# Reading an antibody interface on an SH3 domain

The surface under study belongs to an SH3 domain-containing protein from Lactococcus petauri. The binder, an antibody Fv, covers a patch of strands and loops where aromatic and aliphatic side chains lie among small polar residues, lysines and an aspartate.

Target sequence: ILRIPDASTPSPSGQGAGTYKVTASTLNVRDYPSTKKGKVVAAYSFGQSVNISEVITSEGMKWGTYTSYSGAKRYISMDYLKK

Starting binder: VH: QVQLTESGPGLVAPSQSLSITCTVSGFSLTSAIIHWVRQPPGKGLEWLVVIEYNDDKKYNSALKSRLSISKDNSKSQVFLKMNSLQTDDTAMYYCAREGVETYWGQGTTLTVSS VL: DIELTQSPATLSVTPGDSVSLSCRASQSVDDFLHWYQQKSHESPRLLIKYANELMSGIPSRFSGSGSGTDFTLSINSVETEDFGMYFCQQLFNSPYTFGGGTKLEIK

Co-folded model of the target and the binder:
């Protein structure tokens, strides 16, 4: 099992677990927290709600994580989410 | 540290075209949403155009026929082009990054005068 | 296009006064409404995002309220550095229009 980067810790500053609304026209969901390495596996549209379990930092970006219905880990940029 | 810097021609004649470059640093354009906004002297802000991280584009309705936007991710540059310039296109032109934090460039002045 | 009407156009006050600035949208923008401050010869500065979320580094005397079509920016006890222009912007539907602005000036 690969270890996630040690510099990735959940932020306590008001961007944590919770329900968020999408602010971008289309917001990609990835299978890995990287715009280079992560494949787009789904997308949300403007105004849709997404439930975030944890926020991590990877490659200088904040990623919301959640587990899909099938059990797969999913990653979505916190830059385009609001409460 | 995030920075956006606009650069453009400064002075152009009526009927010519504007080309302004927004050079960014501290983030990747492949994950960013960039807007262009202008402000005529002594007046309010006018939204012009956005390029989304997935290259979707949306335009000011009144200016759509004269505007285009593109980017070069490898050069960290966003390009605004406006055709058929008139004197009322004289303004400060800003690029801005949308997100959890919002960043604006310092702006670049365009004067359209004969 | 969604029109944003800001009122008043100019608001003249003495430091220490409390004020409210209005932004009204021609149709609902839910809470997708930002407030900016702009001082002379500066780029706009985001004060409030999504109607009521105060940005980091903005003094707590600033607050925002409203949803749908009626929005208010409140400044409790105006300070001298608060004088300048204030703009609202909606980010609900393209084009992402700005209001015409309110000038806050010393009386």
């Amino acid at each position: 099992i690969l270890r996630i980067p040690d510099a990735s810790t959940p932020s306590p500053s008001g961007q944590g677990a919770g329900t968020y609304k999408v602010t971008a026209s289309t917001l990609n969901v990835r299978d890995y927290p990287s715009t280079k390495k992560g494949k787009v596996v789904a997308a949300y549209s403007f105004g849709q709600s997404v439930n975030i379990s944890e926020v991590i930092t990877s490659e200088g970006m904040k990623w919301g994580t959640y587990t899909s219905y099938s059990g797969a880990k999913r990653y979505i940029s916190m830059d385009y989410l609001k409460k | 540290q995030v920075q956006l810097t606009e650069s453009g021609p400064g002075l152009v004649a009526p009927s010519q075209s504007l080309s302004i470059t927004c050079t960014v640093s501290g983030f990747s354009l492949t994950s960013a949403i960039i807007h262009w906004v202008r402000q005529p002297p002594g007046k309010g802000l006018e939204w012009l155009v956005v390029i989304e991280y997935n290259d979707d584009k949306k335009y000011n309705s009144a200016l759509k026929s004269r505007l285009s936007i593109s980017k070069d991710n490898s050069k960290s540059q966003v390009f605004l082009k406006m055709n058929s310039l008139q004197t009322d296109d004289t303004a400060m032109y800003y690029c801005a990054r949308e997100g959890v934090e919002t960043y604006w460039g310092q702006g670049t002045t365009l004067t359209v005068s004969s | 296009d969604i029109e944003l009407t800001q009122s008043p156009a100019t608001l003249s006050v003495t430091p220490g006064d409390s004020v409210s600035l209005s932004c009204r949208a021609s149709q609902s923008v839910d809470d997708f409404l930002h407030w900016y401050q702009q001082k002379s010869h500066e780029s706009p500065r985001l004060l409030i995002k999504y109607a009521n979320e105060l940005m980091s580094g903005i003094p707590s005397r600033f607050s925002g309220s409203g949803s749908g079509t009626d929005f208010t920016l409140s400044i409790n006890s105006v300070e001298t550095e608060d004088f300048g222009m204030y703009f609202c912007q909606q980010l609900f539907n393209s084009p992402y229009t700005f209001g015409g602005g309110t000038k806050l000036e010393i009386k």

HC and LC mark the binder's heavy and light chains, each numbered sequentially rather than by an antibody scheme. All structures and binding effects here come from computer prediction, not from laboratory measurement. Each variant is compared with the reference, the best design up to that point.

## 1. HC A32S

HC A32, in CDR-H1, only grazes target Y80. Seemingly, the A32S variant's predicted affinity is about the same as that of the reference, which stays. Serine makes equally slight contact, so its hydroxyl probably has little to do, although HC E98 gains a backbone hydrogen bond to target Y80.

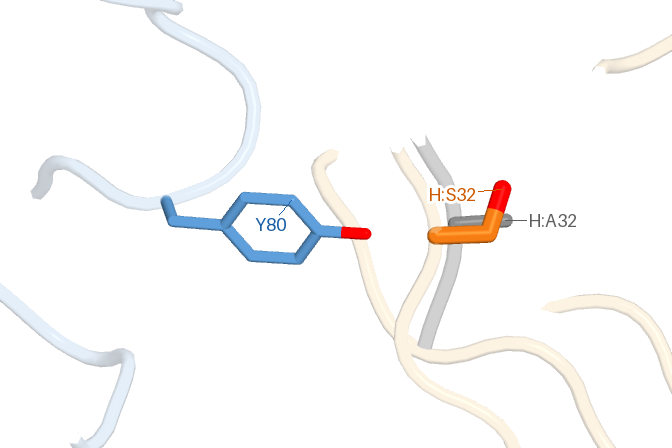
HC A32S beside target Y80, with the old side chain gray, the new one orange and the target's residues blue. In every panel, a dashed line is a polar contact in that particular model; the text follows the consensus of the predictions, so the two can differ.

## 2. LC F32L

LC F32, in CDR-L1, rests against target K21, T23, F46 and K82. Upon its replacement by leucine, the complex is predicted to form far less readily, and the reference stands. The variant cannot be placed reliably on the target. Leucine is hydrophobic too, so the likely loss is the ring's broad, flat face.

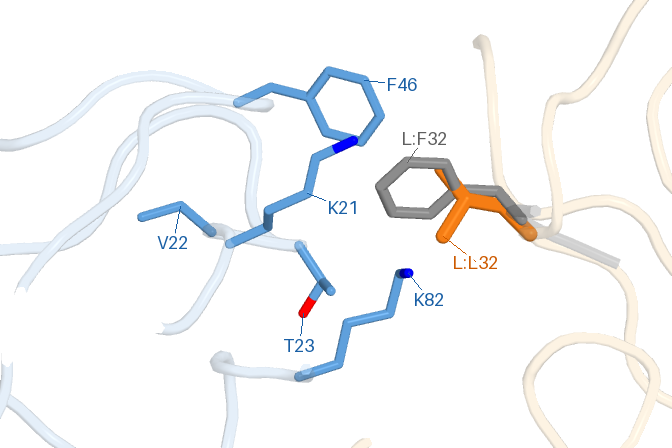
LC F32L with target K21, T23, F46 and K82.

## 3. HC G99Y

HC G99, in CDR-H3, brushes target D79 and Y80. If tyrosine is introduced, the predicted verdict for binding is impairment, so glycine stays. No dependable binding geometry emerges. The ring may lack room, or the loop may need glycine's backbone freedom.

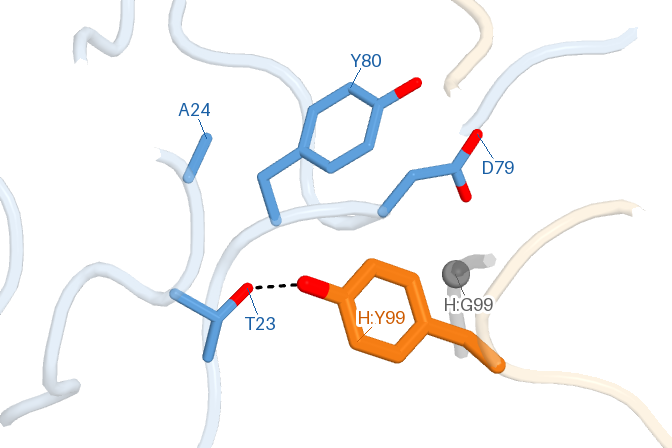
HC G99Y near target T23, A24, D79 and Y80.

## 4. HC-facing light-chain loop: LC L91M

LC L91, in CDR-L3, has marginal contact with target F46 and is changed to methionine. The computed outcome for binding is essentially no change, and leucine is retained. Methionine is just as peripheral, which suggests that neither hydrophobic side chain contributes much directly.

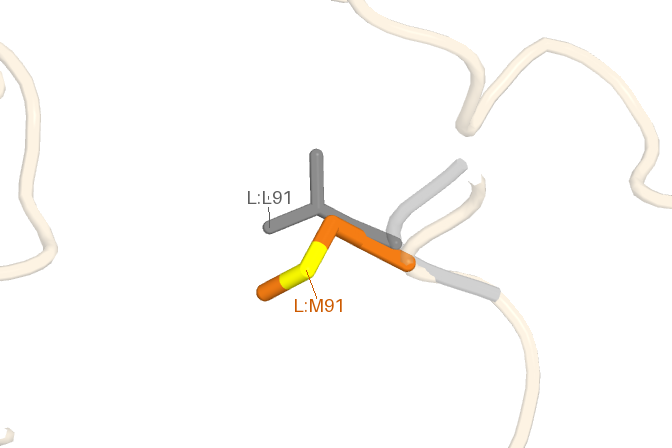
LC L91M, with no target residue close enough to be drawn.

## 5. HC Y53L

HC Y53, in CDR-H2, hydrogen-bonds to the backbone of target T26, L27 and N28 and lies against target L27, N28 and Y80. The Y53L variant's predicted affinity is far higher, and it becomes the reference.

Leucine gives up those hydrogen bonds but keeps the packing against target L27 and Y80. Elsewhere, a backbone hydrogen bond to target Y80 is lost from HC S31 and gained by HC E98. A compact hydrophobic group probably fits here better than a long ring. Hydrogen bonds need not be a net gain, since their partners must first shed water.

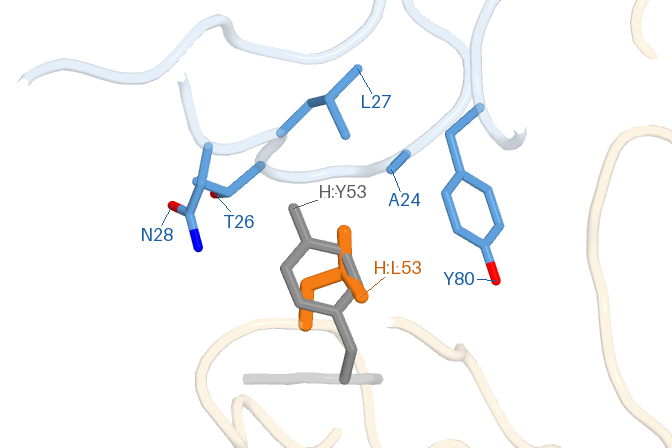
HC Y53L with target T26, L27, N28 and Y80.

## 6. HC L53V

HC L53 now sits against target L27 and Y80. Upon replacement by valine, the modelled complex forms less readily, so leucine remains. Valine merely skims target N28, while HC E52 gains a hydrogen bond to the backbone of target S25. One carbon shorter, valine apparently cannot reach leucine's partners.

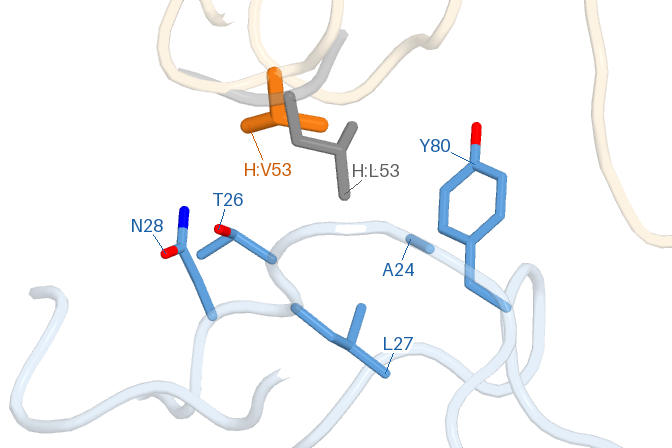
HC L53V with target L27, N28 and Y80.

## 7. HC S31A

HC S31, in CDR-H1, leans on target M61. If alanine is introduced, the predicted verdict is improvement, and S31A is carried forward. The contact with target M61 persists. A methyl group plausibly suits the nonpolar methionine better than a hydroxyl does.

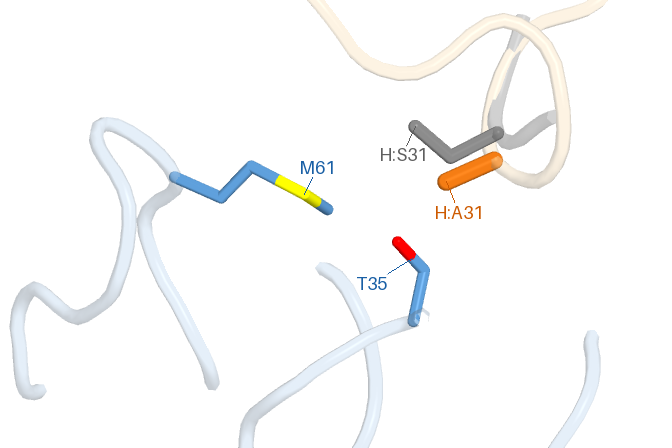
HC S31A with target T35 and M61.

## 8. HC L53A and HC V100L

HC L53, which contacts target L27 and Y80, becomes alanine. HC V100, in CDR-H3, which lies against target D79 and shares a backbone-to-backbone hydrogen bond with it, becomes leucine. The predicted outcome is a steep decline, and neither replacement is kept.

HC A53 has no lasting contact with the target. HC L100 spreads over target K62, M78 and D79, keeping a backbone hydrogen bond to the last. HC A31 also reaches target T35, and LC Y50 hydrogen-bonds to target T23. Lost packing at HC 53 would agree with the valine result, but the two replacements cannot be separated.

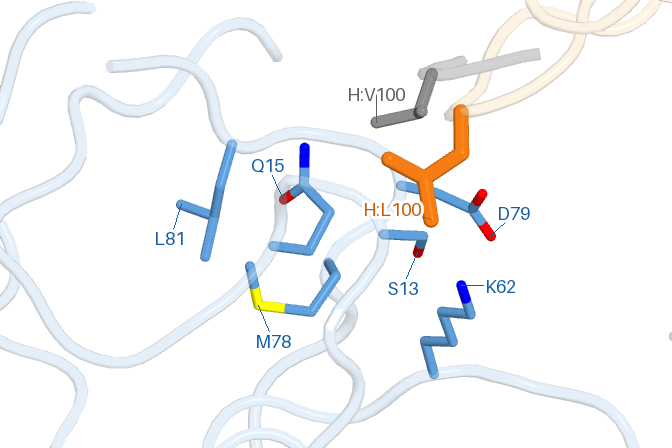
HC V100L with target K62, M78 and D79.

## 9. HC E98M

HC E98, in CDR-H3, presses against target Y80 and makes a backbone hydrogen bond to it. The E98M variant's computed affinity is higher, making it the new reference. Methionine has only faint contact with target Y80, so the contacts do not explain the gain. Removing a negative charge from the neighbourhood of target D79 is one possibility.

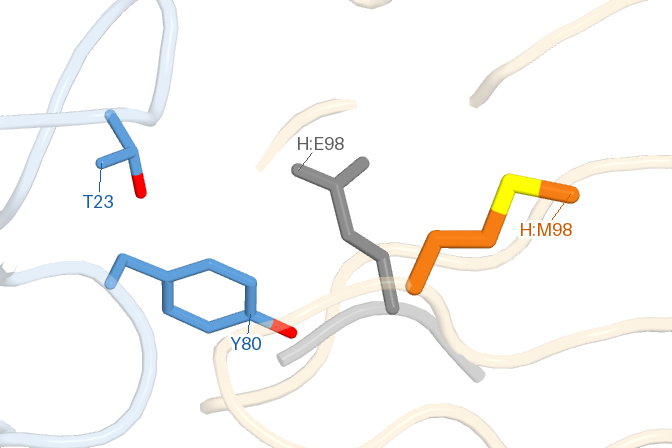
HC E98M with target T23 and Y80.

## 10. HC L53V

Valine is tried again, now with HC A31 and M98 present, in place of the leucine that meets target L27 and Y80. Upon this replacement, the complex is predicted to form less readily, and leucine stays. Valine only brushes target T26 and N28. The same result in a second background supports the idea that reach matters.

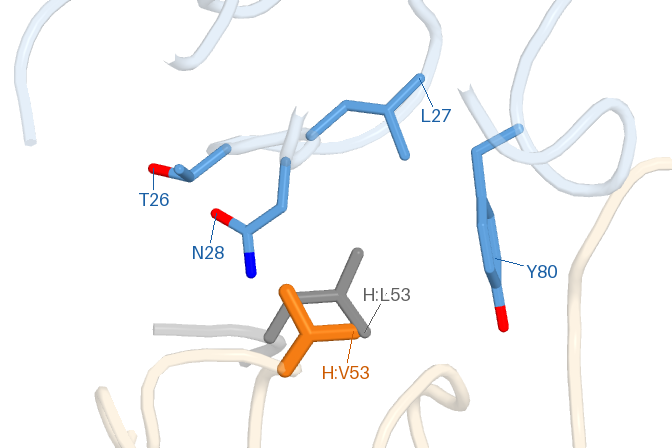
HC L53V with target T26, L27, N28 and Y80.

## 11. LC F32Y

In the current reference, LC F32 covers target T23, F46 and K82. If tyrosine is introduced, the modelled verdict is no appreciable change, and phenylalanine is retained. Tyrosine keeps the same partners, suggesting that the ring does the work and the hydroxyl is simply tolerated.

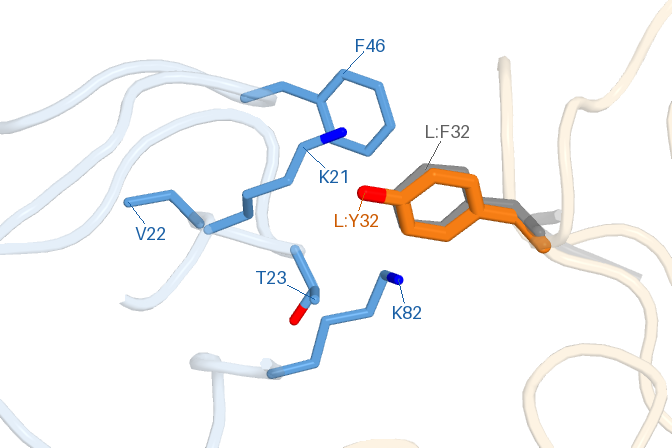
LC F32Y with target T23, F46 and K82.

## 12. HC N54Y and LC Y50M

HC N54, in CDR-H2, touches target T26 and becomes tyrosine. LC Y50, in CDR-L2, lies along target T23 and K82 and becomes methionine. The computed outcome for binding is a large decline, and both replacements are dropped. The variant has no trustworthy placement on the target. Added bulk in the HC, a lost ring in the LC, or both could be responsible.

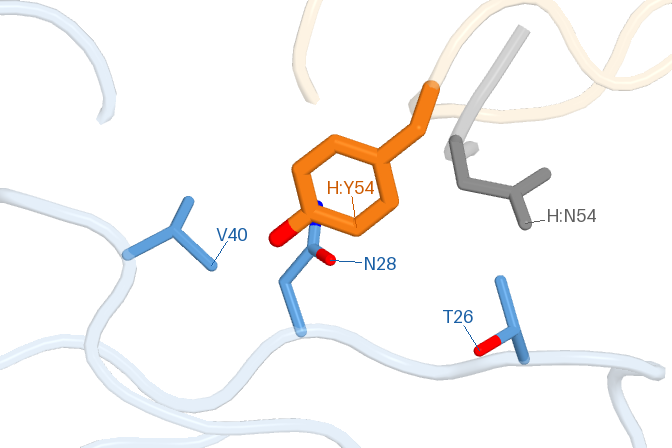
HC N54Y near target T26, N28 and V40, with the variant laid onto the reference's pose.

## 13. LC Y50R

LC Y50, the neighbour of target T23 and K82, is now replaced alone, by arginine. The variant's predicted affinity is far lower, so tyrosine stays. How the variant would dock is uncertain. Arginine removes the ring, as methionine does, and may also be repelled by the positive charge of target K82.

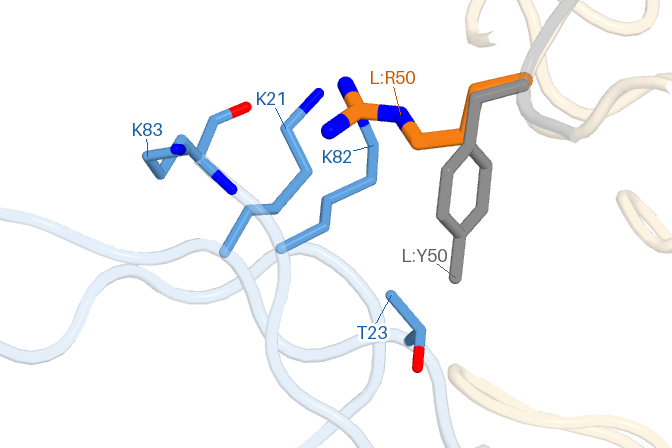
LC Y50R near target K21, T23, K82 and K83, with the variant laid onto the reference's pose.

## 14. LC F32Q

LC F32 spans target T23, F46 and K82. Upon replacement by glutamine, the modelled complex forms far less readily, and the reference is unchanged. Glutamine retains only target F46. With leucine also disfavored and tyrosine tolerated, this position appears to need an aromatic ring.

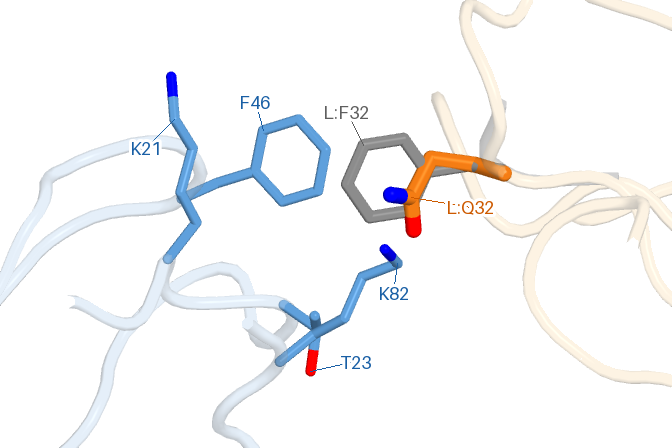
LC F32Q with target K21, T23, F46 and K82.

## 15. HC N54L

HC N54 rests on target T26. If leucine is introduced, the predicted verdict is little or no change, and asparagine remains. Leucine contacts target N28 and V40 instead, and HC K58 gains a hydrogen bond to target S25. The new contacts seem only to compensate for the old.

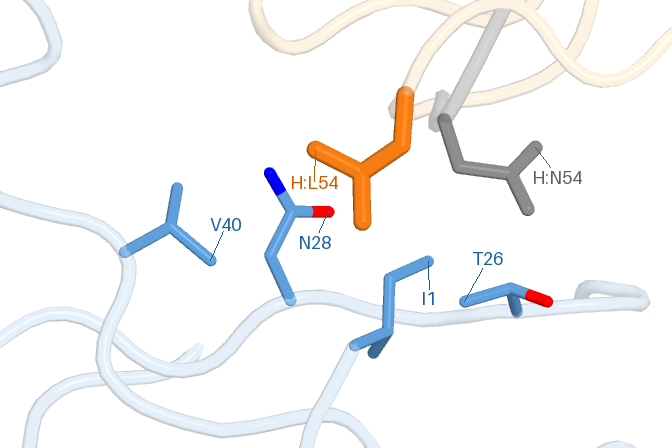
HC N54L with target T26, N28 and V40.

## 16. HC A32S and HC V100A

HC A32, at the fringe of target Y80, becomes serine. HC V100, packed against target D79 and bonded to it backbone to backbone, becomes alanine. The predicted outcome is an improvement, and both replacements are kept.

Serine still only grazes target Y80, and alanine preserves both interactions with target D79. LC F32 regains target K21, while HC S28 and N54 lose their packing against target T35 and T26, respectively. A smaller side chain at HC 100 may let the backbones settle together. However, A32S is tested alone only in the starting background, so neither replacement can take sole credit.

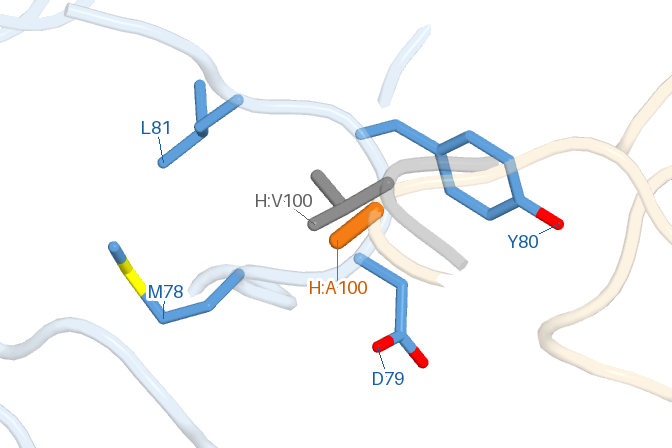
HC V100A with target M78, D79 and Y80.

## What the target wants

The best design overall carries HC S31A, A32S, Y53L, E98M and V100A, with the LC unchanged. Its interface is modelled with confidence, and it is predicted to bind far better than the starting design.

Final binder: VH: QVQLTESGPGLVAPSQSLSITCTVSGFSLTASIIHWVRQPPGKGLEWLVVIELNDDKKYNSALKSRLSISKDNSKSQVFLKMNSLQTDDTAMYYCARMGAETYWGQGTTLTVSS VL: DIELTQSPATLSVTPGDSVSLSCRASQSVDDFLHWYQQKSHESPRLLIKYANELMSGIPSRFSGSGSGTDFTLSINSVETEDFGMYFCQQLFNSPYTFGGGTKLEIK

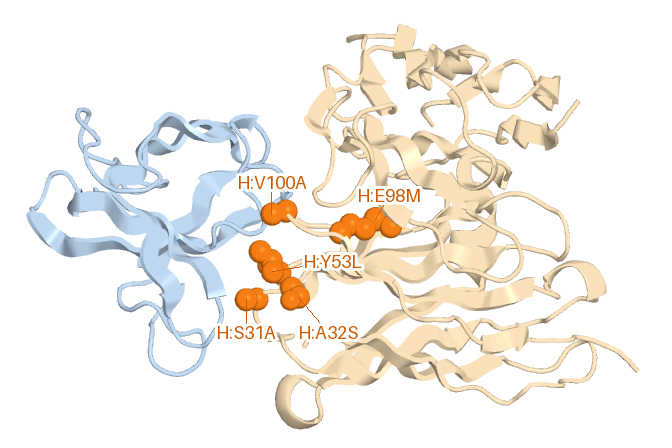
The whole final complex, with the target pale blue, the binder pale orange and the side chains that differ from the start as orange spheres.

On the LC side, the predictions favor aromatic rings: phenylalanine or tyrosine at LC 32, across target K21, T23, F46 and K82, and tyrosine at LC 50, against target T23 and K82. LC D31 adds a salt bridge to target K82, and LC F92 meets target F46, though neither is varied here.

On the HC side, they favor nonpolar groups of the proper size: leucine at HC 53 for target L27 and Y80, alanine at HC 31 for target M61, and methionine over glutamate at HC 98. Alanine at HC 100, favored together with serine at HC 32, keeps the backbone bond to target D79. Among the untested supports, HC R97 forms a salt bridge with target D79, HC I33 contacts target A24 and Y80, and HC E52 and S28 hydrogen-bond to target S25 and T35, respectively.

The predictions argue against losing the ring at LC 32, placing arginine at LC 50, shortening HC 53 or putting a bulky ring at HC 99. Throughout, fit appears to matter more than a longer list of contacts.